The target is the bacterial 16S rRNA (guanine(966)-N(2))-methyltransferase RsmD.

Target sequence: MRVIAGERKGHALKAVPGNNTRPTTDKVKESLFSIIGPFFDGDMVLDLFAGSGGLGIEALSRGAERAVFIDQAALAIKTIRQNLEGCHFTERAEVYRNDAERALKLLHKNEWKFDLVFLDPPYKKQQLEKLLVTLEKLELVNENGRIICEHDKEAIMPDTIGKFEKIKSVSYGITVLSIFEFQEA

Starting minibinder sequence: MTKEEKEAVRKELRRQRFIAYKRLLALAEAVFGKDFSPEQKALFQRGVDRLNDFFNELIKLYE

All structures and binding outcomes here were predicted by computation, and none was measured in an experiment.

According to the prediction, L27->F + N52->D made the binder better at holding the target. On the binder's second helix, D52 kept the asparagine's hydrogen bond to the backbone of target G6 and its packing against target F39. Position 27, on the first helix, had no lasting target contact before or after. A carboxylate may suit a spot near target K9, though neither change was tested alone. This variant became the parent sequence.

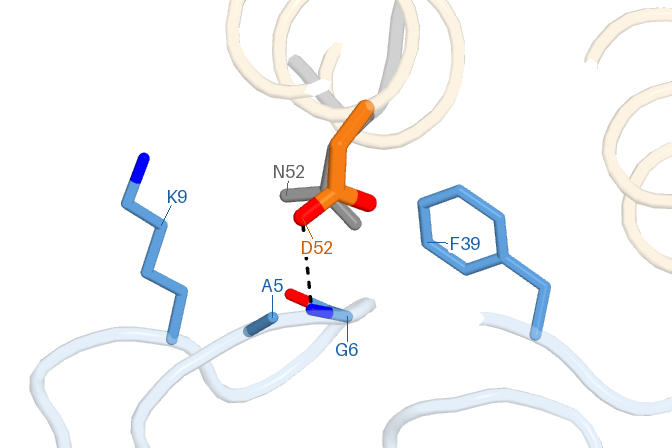
N52->D beside target A5, G6, K9 and F39, with the old side chain gray, the new one orange and the target's residues blue. Each close-up shows one of several predicted models, with close polar atoms joined by dashes; the description keeps to bonds found in a majority of the models.

When L51->R + D52->F went into the binder, predicted affinity fell sharply, and the complex could no longer be modelled with confidence. Binder L51 had only grazed target F39, while D52 had bonded to the backbone of target G6. A phenylalanine side chain cannot make that bond, and arginine probably sat poorly in a leucine's greasy surroundings. Both changes were dropped.

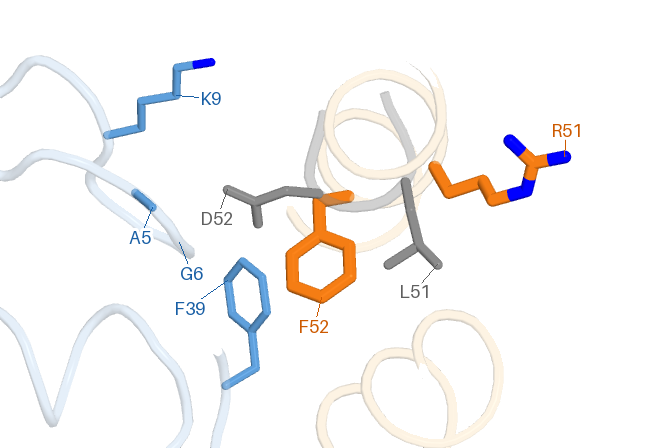
L51->R + D52->F with target A5, G6, K9 and F39.

The next variant, K11->R + I59->F, was predicted to bind more tightly than the parent sequence. On the first helix, R11 preserved the salt bridge to target E65, and on the second, F59 lay against target E7 as the isoleucine had. Nearby, binder R14 gained packing against target G63 and R92, and binder R17 against target R62. The larger side chains may together have seated the helices more snugly, and both were carried forward.

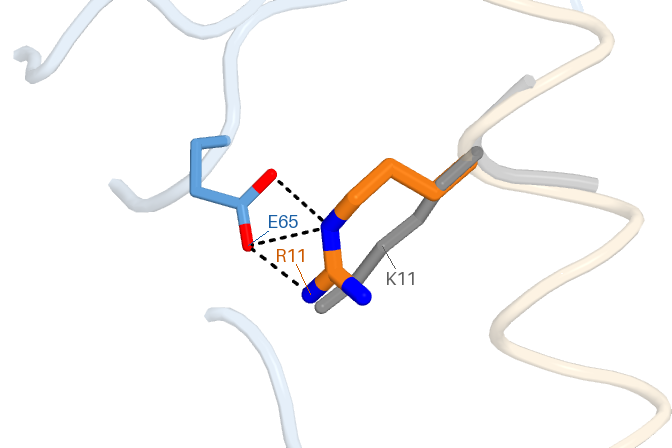
K11->R with target E65.

In the model, R14->E + Y21->K left the binder far worse at holding the target, with no reliable placement. Binder R14 had formed a salt bridge with target E7, which a glutamate would be expected to repel. Further along the first helix, Y21 had covered target P38 and F39, a nonpolar patch that should favor a ring over a charged, flexible chain. The parent sequence stood.

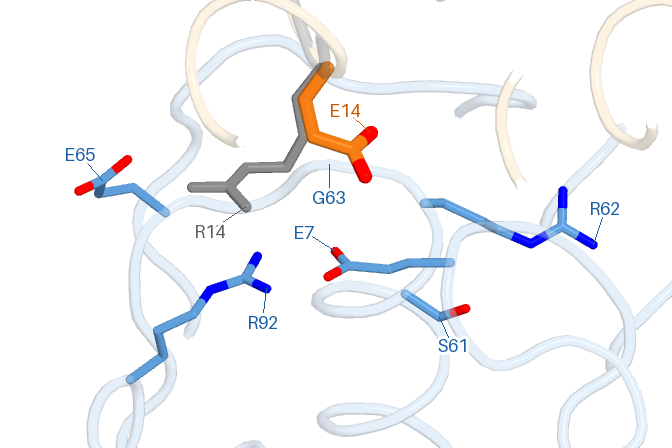
R14->E overlaid on the parent's pose, with target E7, G63, E65 and R92.

With D52->T + F59->I in the binder, computed affinity dropped steeply and no convincing complex emerged. Short, branched threonine may have been unable to reproduce the bond from binder D52 to the backbone of target G6. Isoleucine at 59 had rested against target E7 in earlier designs, so I would suspect position 52 first. Neither change was kept.

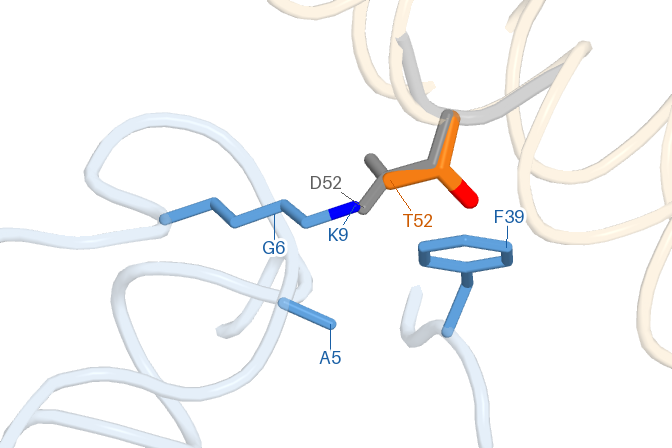
D52->T overlaid on the parent's pose, with target A5, G6, K9 and F39.

The variant carrying R14->M + R17->A was a far looser predicted binder than the parent sequence, and its position on the target was uncertain. Binder R17, on the first helix, had lain along target F39 and R62 and hydrogen bonded to the backbone of target S61. Alanine lacks that reach, and methionine at 14 has no charge to offer target E7, so either loss could have mattered.

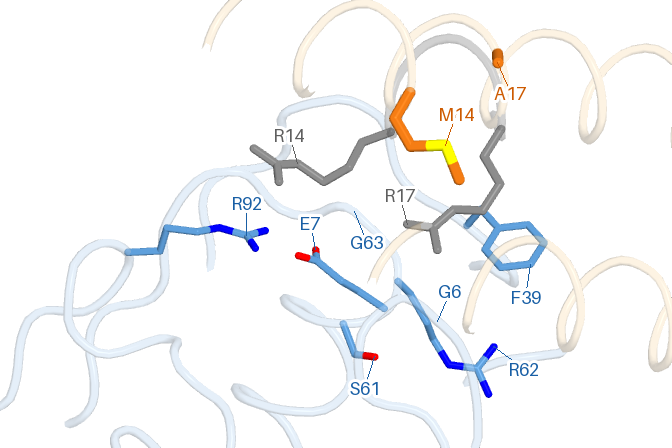
R14->M + R17->A overlaid on the parent's pose, with target E7, F39, S61, R62 and G63.

The prediction had Y21->M + N56->K greatly weakening the binder's hold, to the point that no binding mode could be trusted. Methionine kept position 21 hydrophobic but removed the flat ring that had rested on target P38 and F39. On the second helix, lysine replaced a short amide that had bonded to the backbone of target G6. Each helix may thus have lost a foothold.

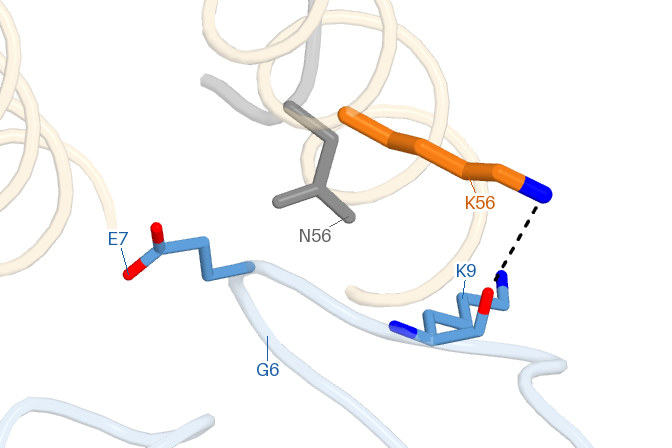
N56->K with target G6, E7 and K9.

Putting F18->R + L51->G into the binder sent predicted affinity far down and left no dependable model of the complex. Binder F18, on the first helix, had spanned target F39, F40 and D41. Arginine might in principle pair with that aspartate, but it is a poor match for the phenylalanines. Binder L51 had made only slight contact with target F39, although glycine there could also have destabilized the second helix.

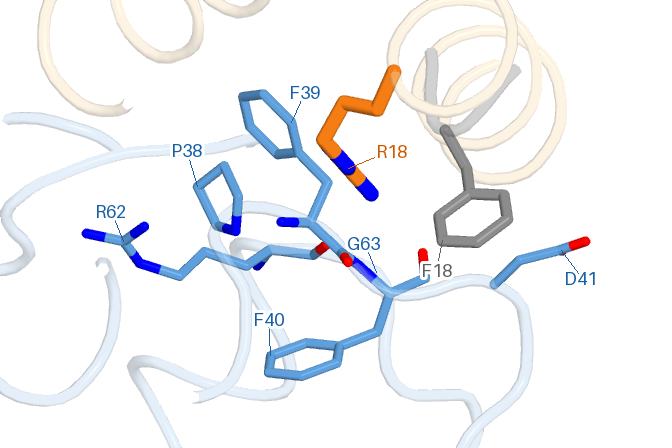
F18->R overlaid on the parent's pose, with target P38, F39, F40 and D41.

With F59->I + E63->Q, the resulting binder was modelled as looser than the parent sequence. I59 still met target E7, but at the binder's C-terminus the salt bridge from E63 to target R8 gave way to a glancing touch by neutral Q63. Binder R14 and R17 also stopped packing against target R92 and R62, respectively. The complex did tolerate I59, which adds to the suspicion that D52->T caused most of the damage in their earlier pairing.

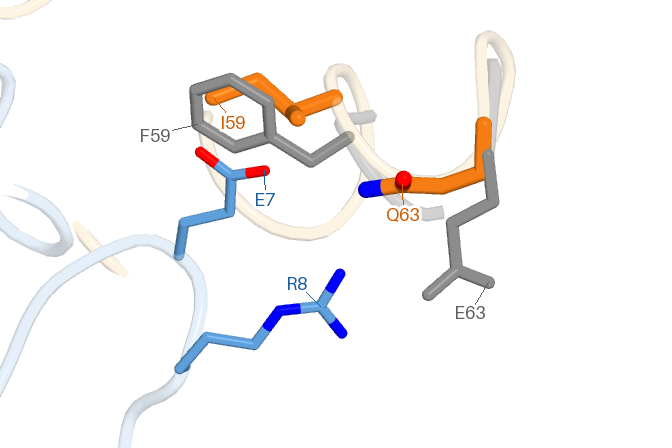
F59->I + E63->Q with target E7 and R8.

According to the prediction, R14->T + F18->H made the binder much worse at holding the target. T14 still touched target G63, but the salt bridge to target E7 was gone, as was the one between binder R11 and target E65. H18 hydrogen bonded to the backbone of target F39 and stayed against D41, while giving up the packing on target F39 and F40. The new polar contact apparently could not repay these losses.

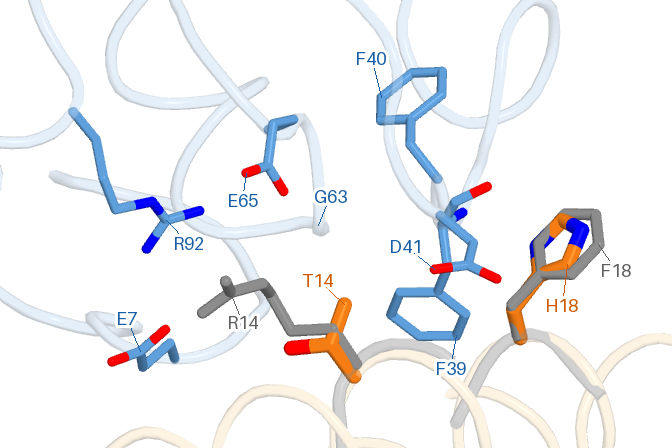
R14->T + F18->H with target E7, F39, F40, D41, G63 and E65.

When R11->E + R15->K was introduced, expected affinity fell. Reversing the charge at binder position 11 removed the salt bridge to target E65, and E11 found no stable partner. One helical turn along, K15 merely brushed target D41, against which the arginine had packed, and binder R14 came away from target G63. This acidic edge of the target seemed to prefer long, positive side chains.

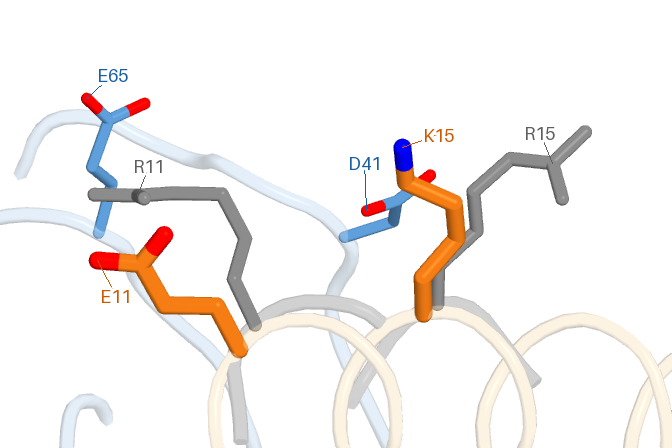
R11->E + R15->K with target D41 and E65.

The variant F18->L + F59->M was computed to bind more loosely than the parent sequence. Binder L18 reached only target F39, leaving F40 and D41 behind, while M59 maintained the contact with target E7. Binder R17 lost its hold on target S61 and R62, and R14 its packing against target R92. Since both replacements were hydrophobic, shape probably mattered at one or both positions.

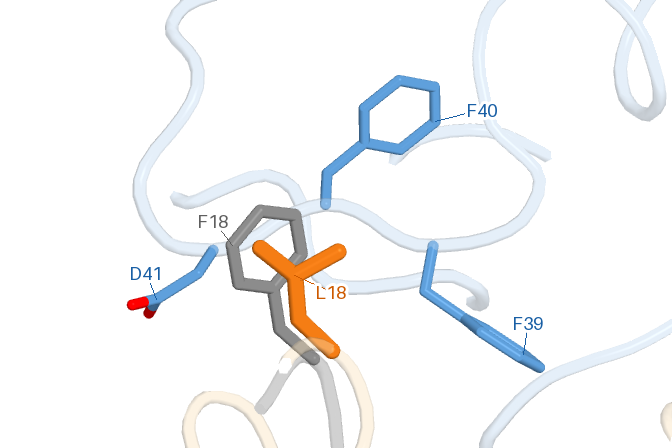
F18->L with target F39, F40 and D41.

As modelled, K3->Y + R14->Y made the binder far poorer at gripping the target, and it could not be docked with any certainty. Binder K3, at the start of the first helix, had been paired with target E91, and R14 with target E7. Tyrosine can pack and hydrogen bond, but it cannot supply the positive charge for either pairing, which is a plausible reason for the decline.

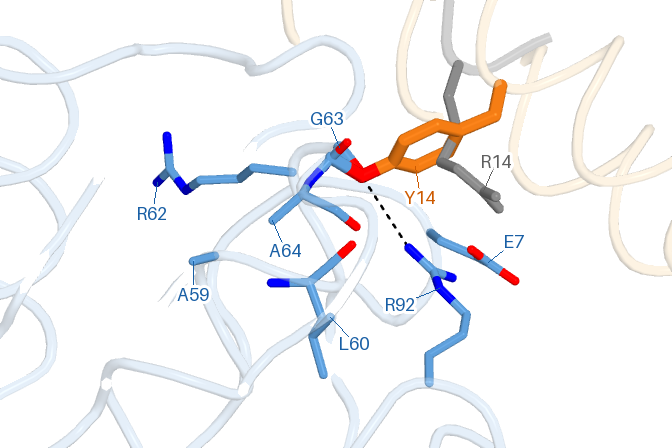
R14->Y with target E7, R62, G63 and R92.

With R11->A + E63->M in place, predicted affinity went down. Binder A11 no longer reached target E65, and M63 only skimmed target R8 and H88 where the glutamate had formed a salt bridge with R8. The remaining contacts were unchanged, suggesting that charge pairing at the rim added strength without being essential for placing the binder.

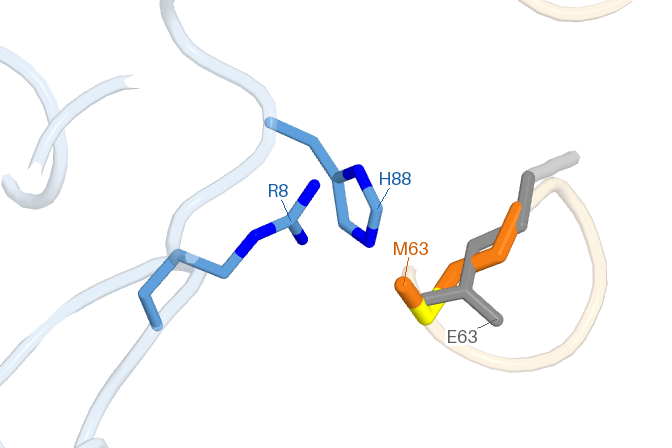
E63->M with target R8 and H88.

The combination F18->V + K60->R gave a tighter predicted binder than the parent sequence. Despite its small size, V18 packed against target F39, F40 and D41, as phenylalanine had and leucine had not. Position 60, on the second helix, made no persistent target contact with either side chain. The contacts do not explain the gain, particularly as binder R14 and R17 shed some of theirs. Both changes entered the parent sequence.

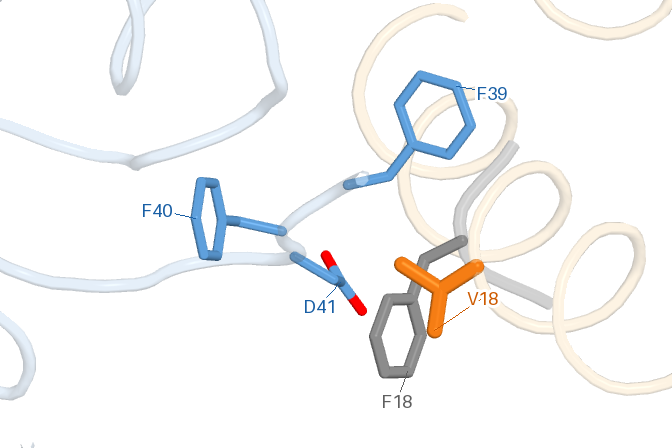
F18->V with target F39, F40 and D41.

By the prediction, R14->V + Y21->H made the binder far worse at holding the target than this new parent sequence, leaving its placement unresolved. Valine at 14 had neither the length nor the charge to pair with target E7. Histidine kept a ring at 21, but a smaller, more polar one that may have covered target P38 and F39 less well.

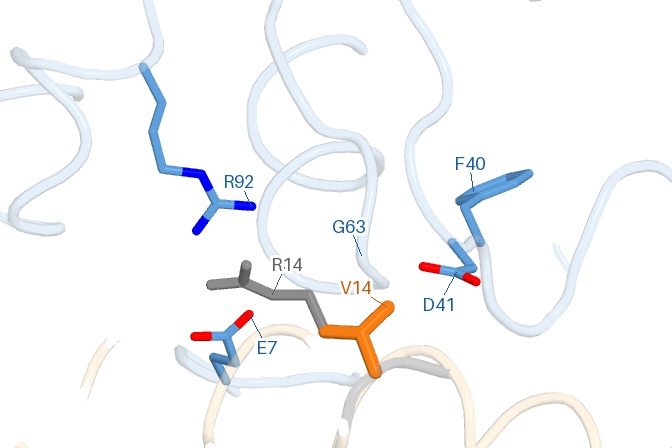
R14->V overlaid on the parent's pose, with target E7, G63 and R92.

Once R14->W + F59->H went in, modelled affinity fell a long way. W14 spread over target F39, S61, R62 and G63 but made no salt bridge to E7, and H59 lost steady contact with that same glutamate. The bond from binder R17 to the backbone of target R62 also disappeared, along with the pairing of binder E63 with target R8. Broader packing seemed a poor trade for these interactions.

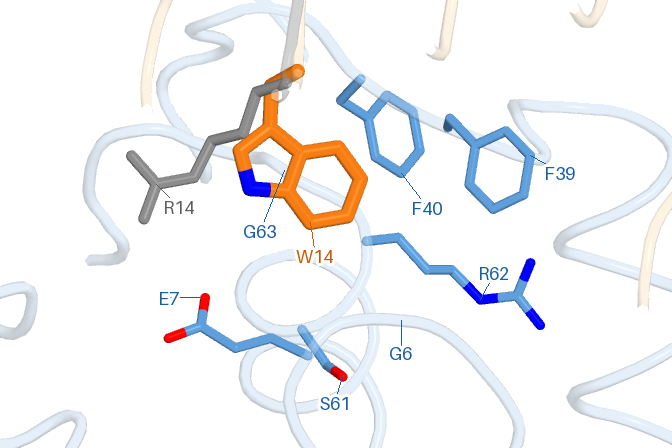
R14->W with target E7, F39, S61, R62 and G63.

The variant with R11->K + D52->L was predicted to be a far looser binder than the parent sequence, with no well-defined bound arrangement. Lysine at 11 had paired with target E65 in the starting design, so the leucine is the likelier cause. It resembles aspartate in shape, but its side chain cannot hydrogen bond to the backbone of target G6.

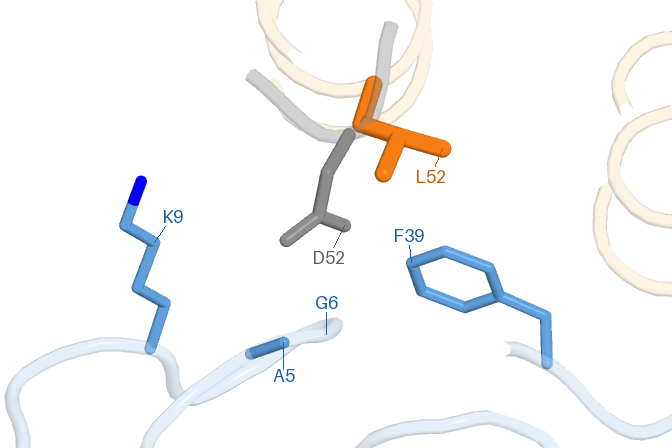
D52->L with target A5, G6, K9 and F39.

The best design overall carried K11->R + F18->V + L27->F + N52->D + I59->F + K60->R. It was predicted to bind far better than the starting design, and its interface was modelled with confidence.

Final sequence: MTKEEKEAVRRELRRQRVIAYKRLLAFAEAVFGKDFSPEQKALFQRGVDRLDDFFNELFRLYE

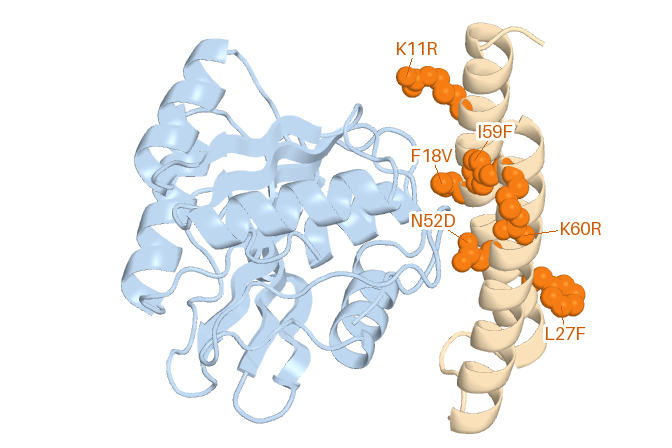
The whole final complex, with the target pale blue, the binder pale orange and the side chains that differ from the start as orange spheres.

For this target, the predictions favor a binder that surrounds target F39 with nonpolar surface, supplied here by V18, Y21, V48, L51 and the long side chain of R17. At binder position 18 they favor valine or phenylalanine, which also reached target F40 and D41, and at 21 a tyrosine lying over target P38 and F39. Beside this patch, they favor hydrogen bonds to the target's backbone, from binder R17 to target S61 or R62, and from short polar residues, aspartate or asparagine at 52 and asparagine at 56, to target G6.

Around that center, the predictions favor complementary charge: binder R14 against target E7, R11 against target E65, D53 against target K9 and E63 against target R8, with binder F59 also resting on target E7. They argue against polar residues at 18, against removing the charges at the rim, and above all against replacing R14 or putting threonine or a hydrophobic residue at 52, since every variant that did either fared far worse. Because the changes always came in pairs, these preferences are inferences, and they are firmest where several different replacements pointed the same way.